Scientist: The target is a universal stress protein from Haloarchaeobius: MYDDILIPTDGKDGSTVAIEHGVDLAARHDARVHGLYVVDEDVFEHYAAMDAIENAEAALADLGEDALYQLAAAADRENLDVETVEVRGKPHEAILDYATDHDIDCIVMGEGQHTEEYRRLLGSCTERVVRLSDVPVLVVKA

The starting minibinder is: SEEEEQKEKNYLMFVVLQDLLVEILENRMKKVFRELEETGDEEKAKEKLEKVKIQYEKEKQKIIEEYKKQQ

Co-folded model of the target and the binder:
């Protein structure tokens, strides 16, 4: 039933639980695992405009690298094929575009632990993906 | 009003950026500890952690200064 499973990650605790459930699901179906980290373009642009962080692009990419490394390690322990990608954009759009472009069968997402300020400013990526997805979405609560 | 909404958005972004900077700090420290685990070089790890701390304080101050300009 599932051949390709997408596990988007934001590097937070919600991602860890989603990785555990998503990799378990993939192992049961011998599916390929897809990891996607999205650098939020609005956040990146604010950092870049302020020149606040030395090498902001590298610092943000390093966060994604760590999150994707954890996913790849979990998939490797189950002897699953894994592909990891980092992109910059609007998180929900990037997730949905990837799912279409790679014929993803299921999306496994964590319910992120974002602050009230974050949610008021940037909204909920998970809610948008659930609303707009053409494939099953498994939402894992921490 | 539009002015009040923009001030609210500026504040919310200021909080979001500070929270993310903490995550970047934590990631930088994690890399230092990973290197220490691999090499055992405690003196180099101490030097790198001090540099990471100094860099964080500098970056935090820039975010604070930019927020104050928007007020």
């Amino acid at each position: 039933m599932y051949d390709d499973i997408l596990i988007p990650t934001d590097g937070k605790d919600g991602s860890t639980v989603a990785i555990e459930h998503g990799v378990d699901l993939a192992a049961r179906h011998d599916a390929r695992v897809h990891g996607l980290y999205v650098v939020d373009e609005d956040v990146f642009e604010h950092y870049a405009a302020m020149d606040a962080i030395e090498n902001a692009e590298a610092a943000l990419a390093d966060l994604g690298e760590d999150a994707l490394y954890q996913l790849a390690a979990a998939a490797d322990r189950e002897n699953l094929d894994v592909e990891t990608v980092e992109v910059r954009g609007k998180p929900h759009e990037a997730i949905l575009d990837y799912a279409t472009d790679h014929d993803i069968d299921c999306i496994v997402m964590g319910e992120g632990q974002h602050t009230e300020e974050y949610r008021r400013l940037l909204g909920s990526c998970t809610e948008r993906v659930v609303r707009l997805s053409d494939v099953p979405v498994l939402v894992v609560k921490a | 009003s539009e002015e009040e909404e923009q001030k609210e958005k500026n504040y919310l972004m200021f909080v979001v950026l500070q929270d993310l900077l903490v995550e970047i700090l934590e990631n930088r420290m994690k890399k230092v500890f990973r290197e220490l685990e691999e090499t055992g070089d405690e003196e180099k790890a101490k030097e790198k952690l001090e540099k990471v701390k100094i860099q964080y304080e500098k970056e935090k101050q820039k975010i604070i200064e930019e927020y104050k300009k928007q007020q």

Colleague: All structures and outcomes here are computed, not measured, and each effect comes from comparing predicted interfaces.

Scientist: The first candidate is E8W+K9W+N27H. Binder Glu8 forms a salt bridge with target Arg120, while Lys9 and Asn27 touch target Leu121 and Leu63. What happens?

Colleague: Predicted binding is reduced. No reliable pose emerges, so contacts cannot explain why, and the starting design remains the parent.

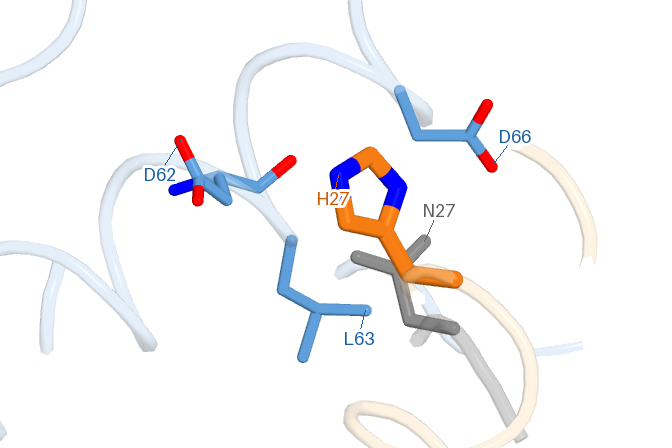
N27H near target Asp62, Leu63 and Asp66, with the old side chain gray, the new one orange and target residues blue. Throughout, dashed lines are the polar contacts of just the one model drawn; the description keeps to bonds found in a majority of the models.

Scientist: And V16I+L21N+K30R? On the target, Val16 touches Tyr118, Leu21 meets Tyr47 and Ile53, and Lys30 pairs with Asp66.

Colleague: Predicted binding is improved, and this becomes the parent. Ile16 reaches target Val43, Glu117, Tyr118 and Leu121, Arg30 keeps the salt bridge, and Asn21 only grazes Tyr47. Isoleucine's extra carbon may fill that largely hydrophobic patch better, though no edit is isolated.

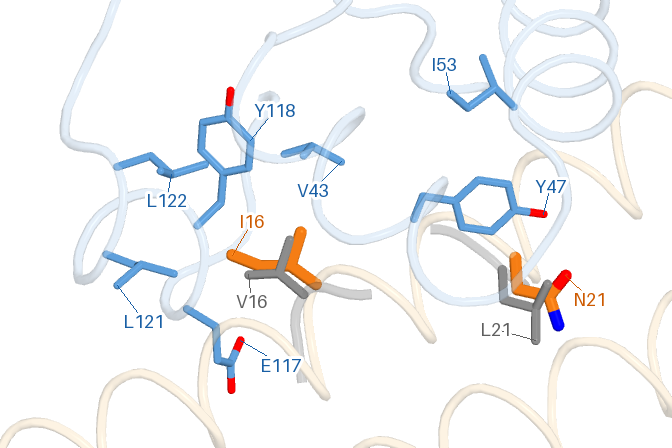
V16I+L21N with target Val43, Tyr47, Ile53, Glu117, Tyr118 and Leu121.

Scientist: What about V15I+E50K+K60A? Val15 rests against target Glu117; the other two, on the binder's second helix, have no lasting target contact.

Colleague: Predicted binding is greatly reduced. Without a dependable pose, the cause stays unclear.

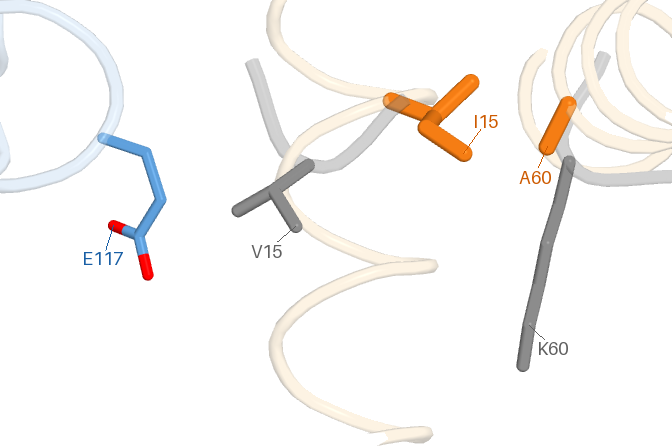
V15I+K60A laid onto the parent's pose, with target Glu117.

Scientist: Next is E38K+E59M+K60S. Only Glu59 engages the target, lying near the similarly charged Asp51.

Colleague: This becomes the parent, with improved predicted binding. Met59 nestles against target Tyr47, Met50, Ala52 and Ile53, and binder Asn21 now hydrogen-bonds to Tyr47. Lys38 and Ser60 make no steady contact, so trading repulsion for hydrophobic packing is the likeliest reason.

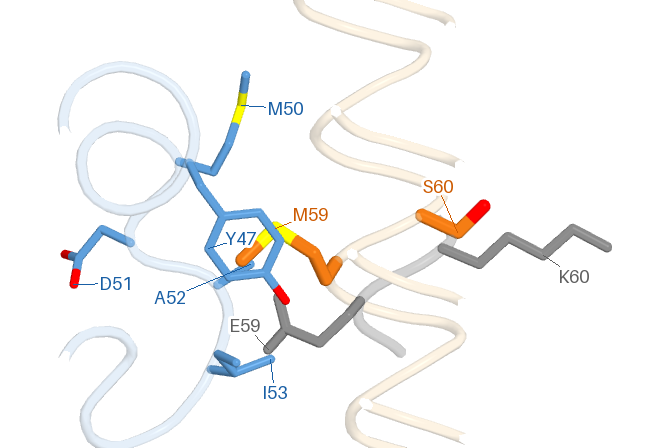
E59M+K60S with target Tyr47, Met50, Asp51, Ala52 and Ile53.

Scientist: How does L20A+N21Q+R34M fare? Leu20 sits against target Tyr47 and Leu60, Asn21 has that hydrogen bond, and Arg34 brushes target Asp66.

Colleague: It shows reduced predicted binding. Ala20 retains only Tyr47, Gln21 makes a backbone hydrogen bond there, and Met34 loses touch. Alanine probably leaves a hydrophobic space underfilled.

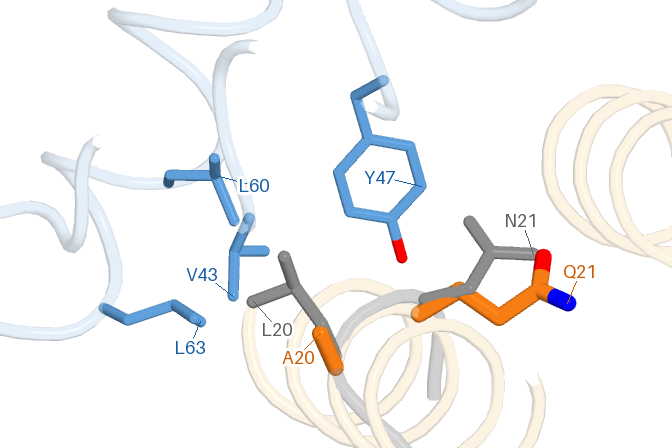
L20A+N21Q with target Val43, Tyr47, Leu60 and Leu63.

Scientist: Take L12P+L17Y+R34V. Leu12 lies against target Glu117, Arg120 and Leu121, Leu17 against His46 and Tyr47, and Arg34 just reaches Asp66.

Colleague: Predicted binding is sharply reduced. Pro12 keeps only Leu121, Tyr17 shifts to target Val43, His46 and Met50, and Val34 has no steady partner. Proline may distort the first helix, which would fit binder Glu8 losing its salt bridge.

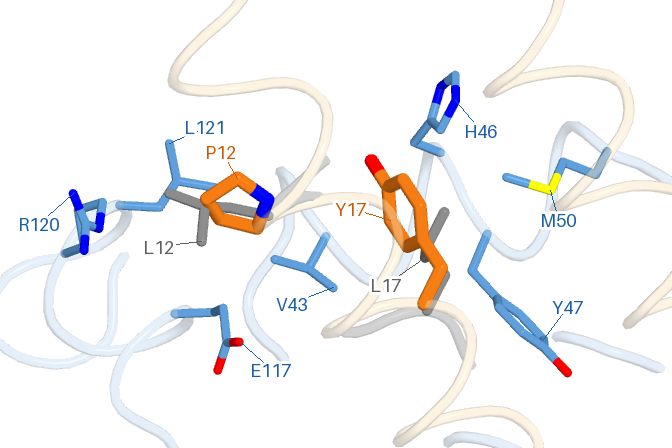
L12P+L17Y with target Val43, His46, Tyr47, Met50, Glu117, Arg120 and Leu121.

Scientist: And L20M+E23M+M59Y? Leu20 touches target Tyr47 and Leu60, Glu23 pairs with Lys12 and touches Leu63, and Met59 covers the patch around Met50.

Colleague: Here too, predicted binding is greatly reduced. Met20 and Met23 still pack against the target, but the Lys12 salt bridge disappears, and Tyr59 merely skims Asp51. Either the lost charge pair or the lost methionine packing could be responsible.

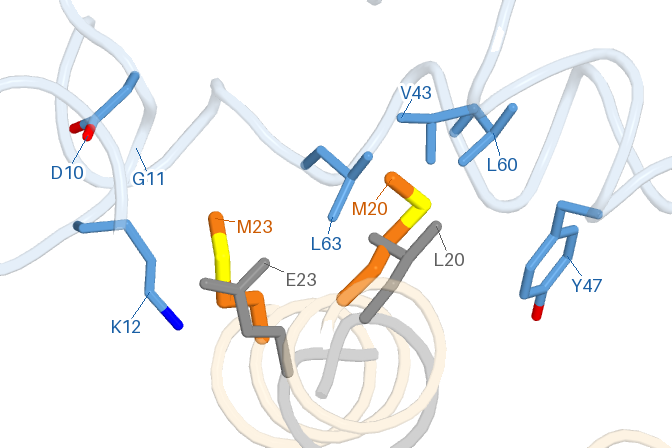
L20M+E23M with target Lys12, Val43, Tyr47, Leu60 and Leu63.

Scientist: I16V+R30K+M59E restores three starting residues. Ile16 occupies the target's Tyr118 patch, Arg30 pairs with Asp66, and Met59 lies beside Met50.

Colleague: The reversal leaves predicted binding reduced. Lys30 keeps the salt bridge, but Val16 loses target Glu117 and Leu121, and Glu59 touches only Ile53. That suggests the packing at 16 and 59 matters.

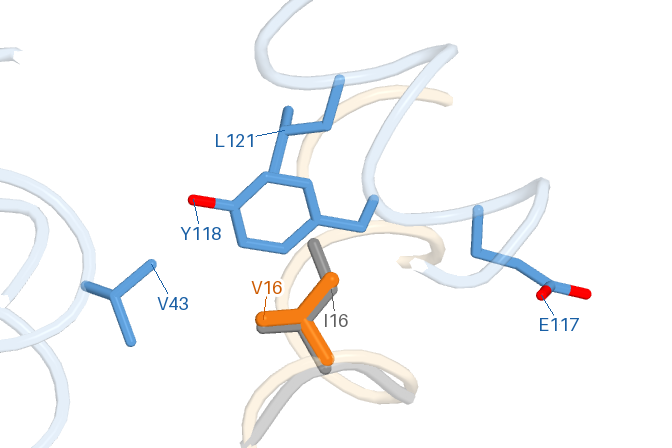
I16V with target Val43, Glu117, Tyr118 and Leu121.

Scientist: What of L12I+L17N+E23A? Leu12 meets target Glu117, Arg120 and Leu121, Leu17 meets His46 and Tyr47, and Glu23 pairs with Lys12.

Colleague: Predicted binding is reduced by a wide margin. Ile12 moves toward target Tyr118 and Leu122, Asn17 hydrogen-bonds to His46, and Ala23 retains only Leu63. Binder Val15 and Ile16 also lose Glu117, so shifted packing may compound the missing salt bridge.

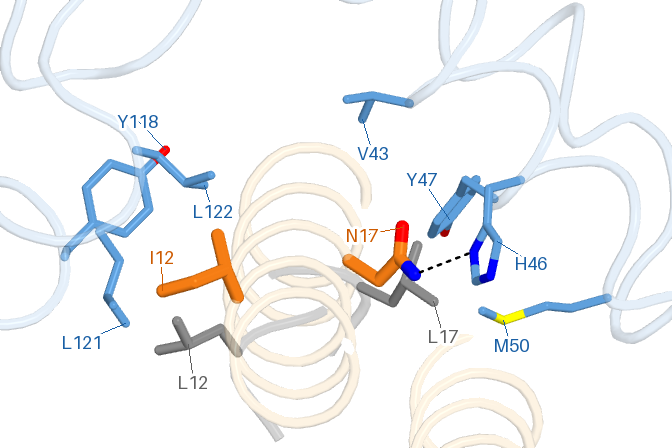
L12I+L17N with target His46, Tyr47, Met50, Tyr118, Leu121 and Leu122.

Scientist: Then N21L+E23D+M59E? Asn21 hydrogen-bonds to target Tyr47, Glu23 pairs with Lys12, and Met59 spans Tyr47, Met50, Ala52 and Ile53.

Colleague: Reduced predicted binding is the result. Asp23 preserves the salt bridge, and Leu21 touches Ile53 with a backbone hydrogen bond to Tyr47. Glu59 again reaches only Ile53, suggesting an acid suits that patch poorly.

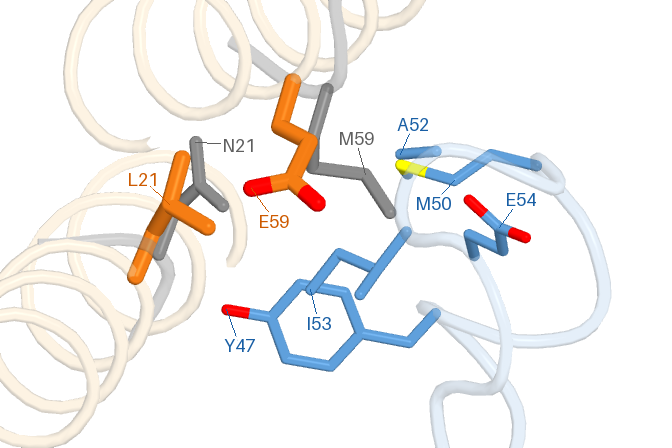
N21L+M59E with target Tyr47, Met50, Ala52 and Ile53.

Scientist: Consider K9L+I24L+E66Q. On the target, Lys9 touches Leu121, Ile24 touches Tyr47, Ala59 and Leu63, and Glu66 touches Met50.

Colleague: Predicted binding is reduced. Leu9 and Gln66 keep those partners, but Leu24 and binder Asn21 both lose Tyr47. New salt bridges form elsewhere, so the contacts give no clean explanation.

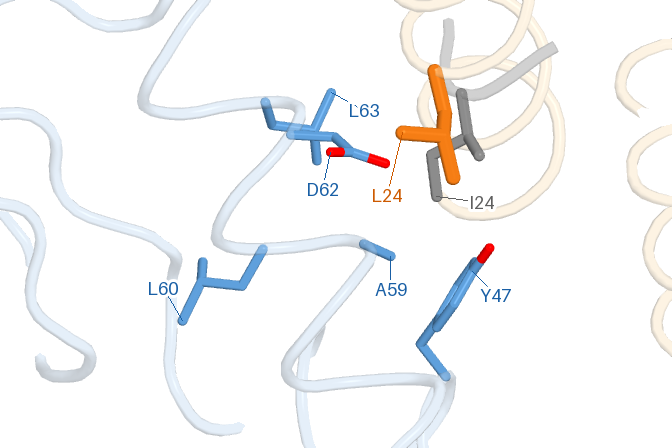
I24L with target Tyr47, Ala59 and Leu63.

Scientist: How about E23M+R28K+K62Y? Glu23 pairs with target Lys12, Arg28 grazes Ile53 and Ala59, and Lys62 rests on Met50 and Ala52.

Colleague: A large reduction in predicted binding follows. Lys28 loses contact, Tyr62 keeps only Met50, and Met23 touches Lys12 with no charge to pair. Every candidate so far without an acid at 23 fares much worse, though always alongside other edits.

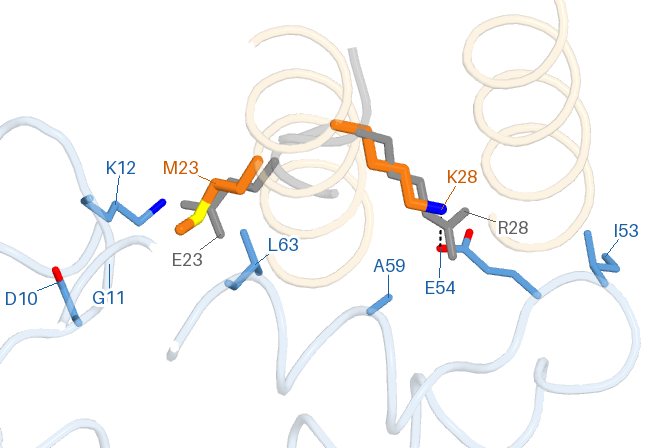
E23M+R28K with target Lys12, Ile53, Ala59 and Leu63.

Scientist: And E23D+I24V+N27V? Besides Glu23's salt bridge to target Lys12, all three touch Leu63, and Ile24 also meets Tyr47 and Ala59.

Colleague: With predicted binding improved, this is the new parent. Asp23 holds the salt bridge, Val24 keeps Ala59 and Leu63, and Val27 lies across target Asp62, Leu63 and Asp66. Binder Arg28 also pairs with Asp62. The two valines may let the helix settle more snugly around Leu63.

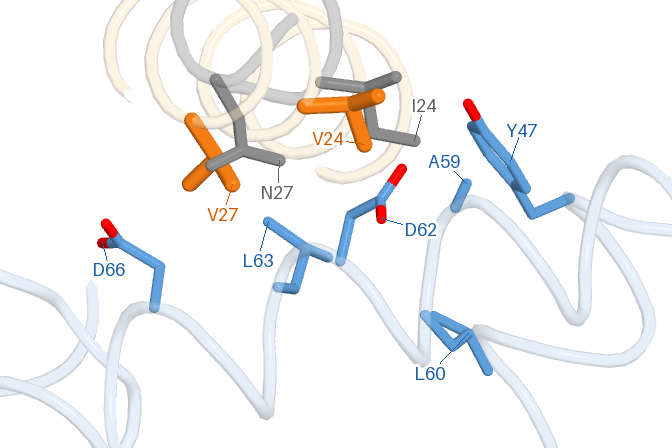
I24V+N27V with target Tyr47, Ala59, Asp62, Leu63 and Asp66.

Scientist: Now E8D+L17Y+K31F. Glu8 pairs with target Arg120, Leu17 touches His46 and Tyr47, and Lys31 bridges Asp62 and Glu65.

Colleague: Predicted binding is heavily reduced. Asp8 seems too short to reach Arg120, and Phe31 lies against target acids it cannot pair with. Tyr17 adds Met50, but its bulk may displace neighbors, since binder Met59 loses Tyr47.

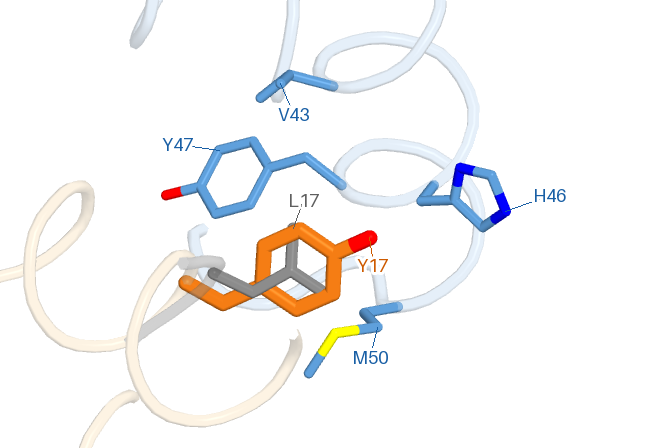
L17Y with target Val43, His46, Tyr47 and Met50.

Scientist: What does V24I+R30M+K31V do? Val24 touches target Ala59 and Leu63, Arg30 pairs with Asp66, and Lys31 with Asp62 and Glu65.

Colleague: It greatly reduces predicted binding. Ile24 regains target Tyr47, but Met30 hardly reaches Asp66 and Val31 has no steady contact. Removing two positive charges opposite this acidic stretch is the probable cost.

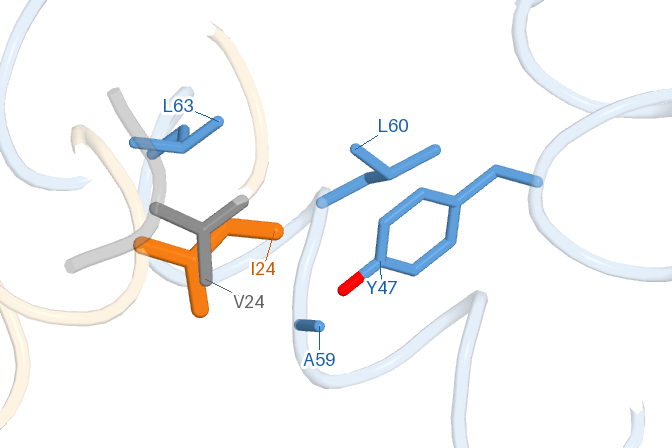
V24I with target Tyr47, Ala59, Leu60 and Leu63.

Scientist: And V15R+D19L+R28K? Val15 touches target Glu117, Asp19 sits near that same acid, and Arg28 meets Ala59 and pairs with Asp62.

Colleague: Predicted binding is reduced, although Arg15 pairs with Glu117 and Leu19 touches target Thr115. Lys28 scarcely reaches Asp62, and binder Lys31 and Lys62 each lose a salt bridge, which may outweigh the gains.

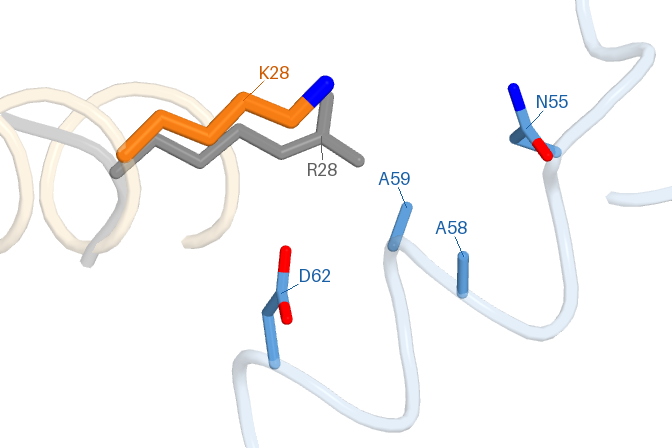
R28K with target Asn55, Ala58, Ala59 and Asp62.

Scientist: Which design is best overall?

Colleague: The one carrying V16I+L21N+K30R, E38K+E59M+K60S and E23D+I24V+N27V. Its modelled interface is confident, and predicted binding is greatly improved over the start: SEEEEQKEKNYLMFVILQDLNVDVLEVRMRKVFRELEKTGDEEKAKEKLEKVKIQYEKMSQKIIEEYKKQQ

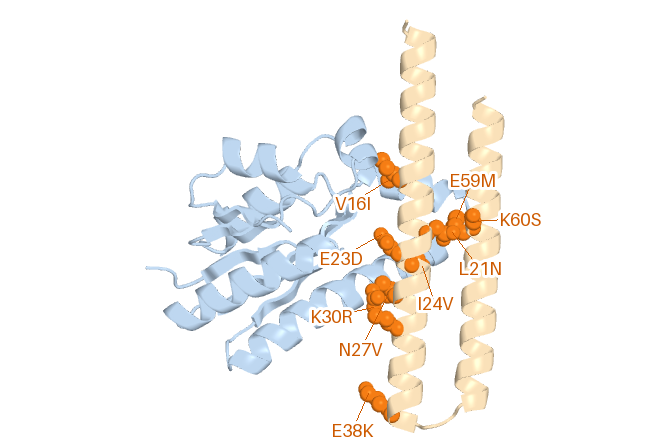
The final complex, with the target pale blue, the binder pale orange and side chains that differ from the start as orange spheres.

Scientist: So what does this target want?

Colleague: The predictions favor aliphatic side chains along the first helix: Leu12 and Ile16 by target Leu121, Leu17 and Leu20 by Tyr47, and Val24 and Val27 by Leu63. From the second helix, Met59 covers target Tyr47 and Met50.

Around that core, they favor complementary charges: binder Glu8 for target Arg120, an acid at 23 for Lys12, and Arg28, Arg30 and Lys31 for the stretch containing Asp62, Glu65 and Asp66.

They disfavor proline at 12, tyrosine or asparagine at 17, alanine at 20, glutamate or tyrosine at 59, and uncharged residues at 23, 30 and 31. Because the edits come in groups, each preference remains an inference.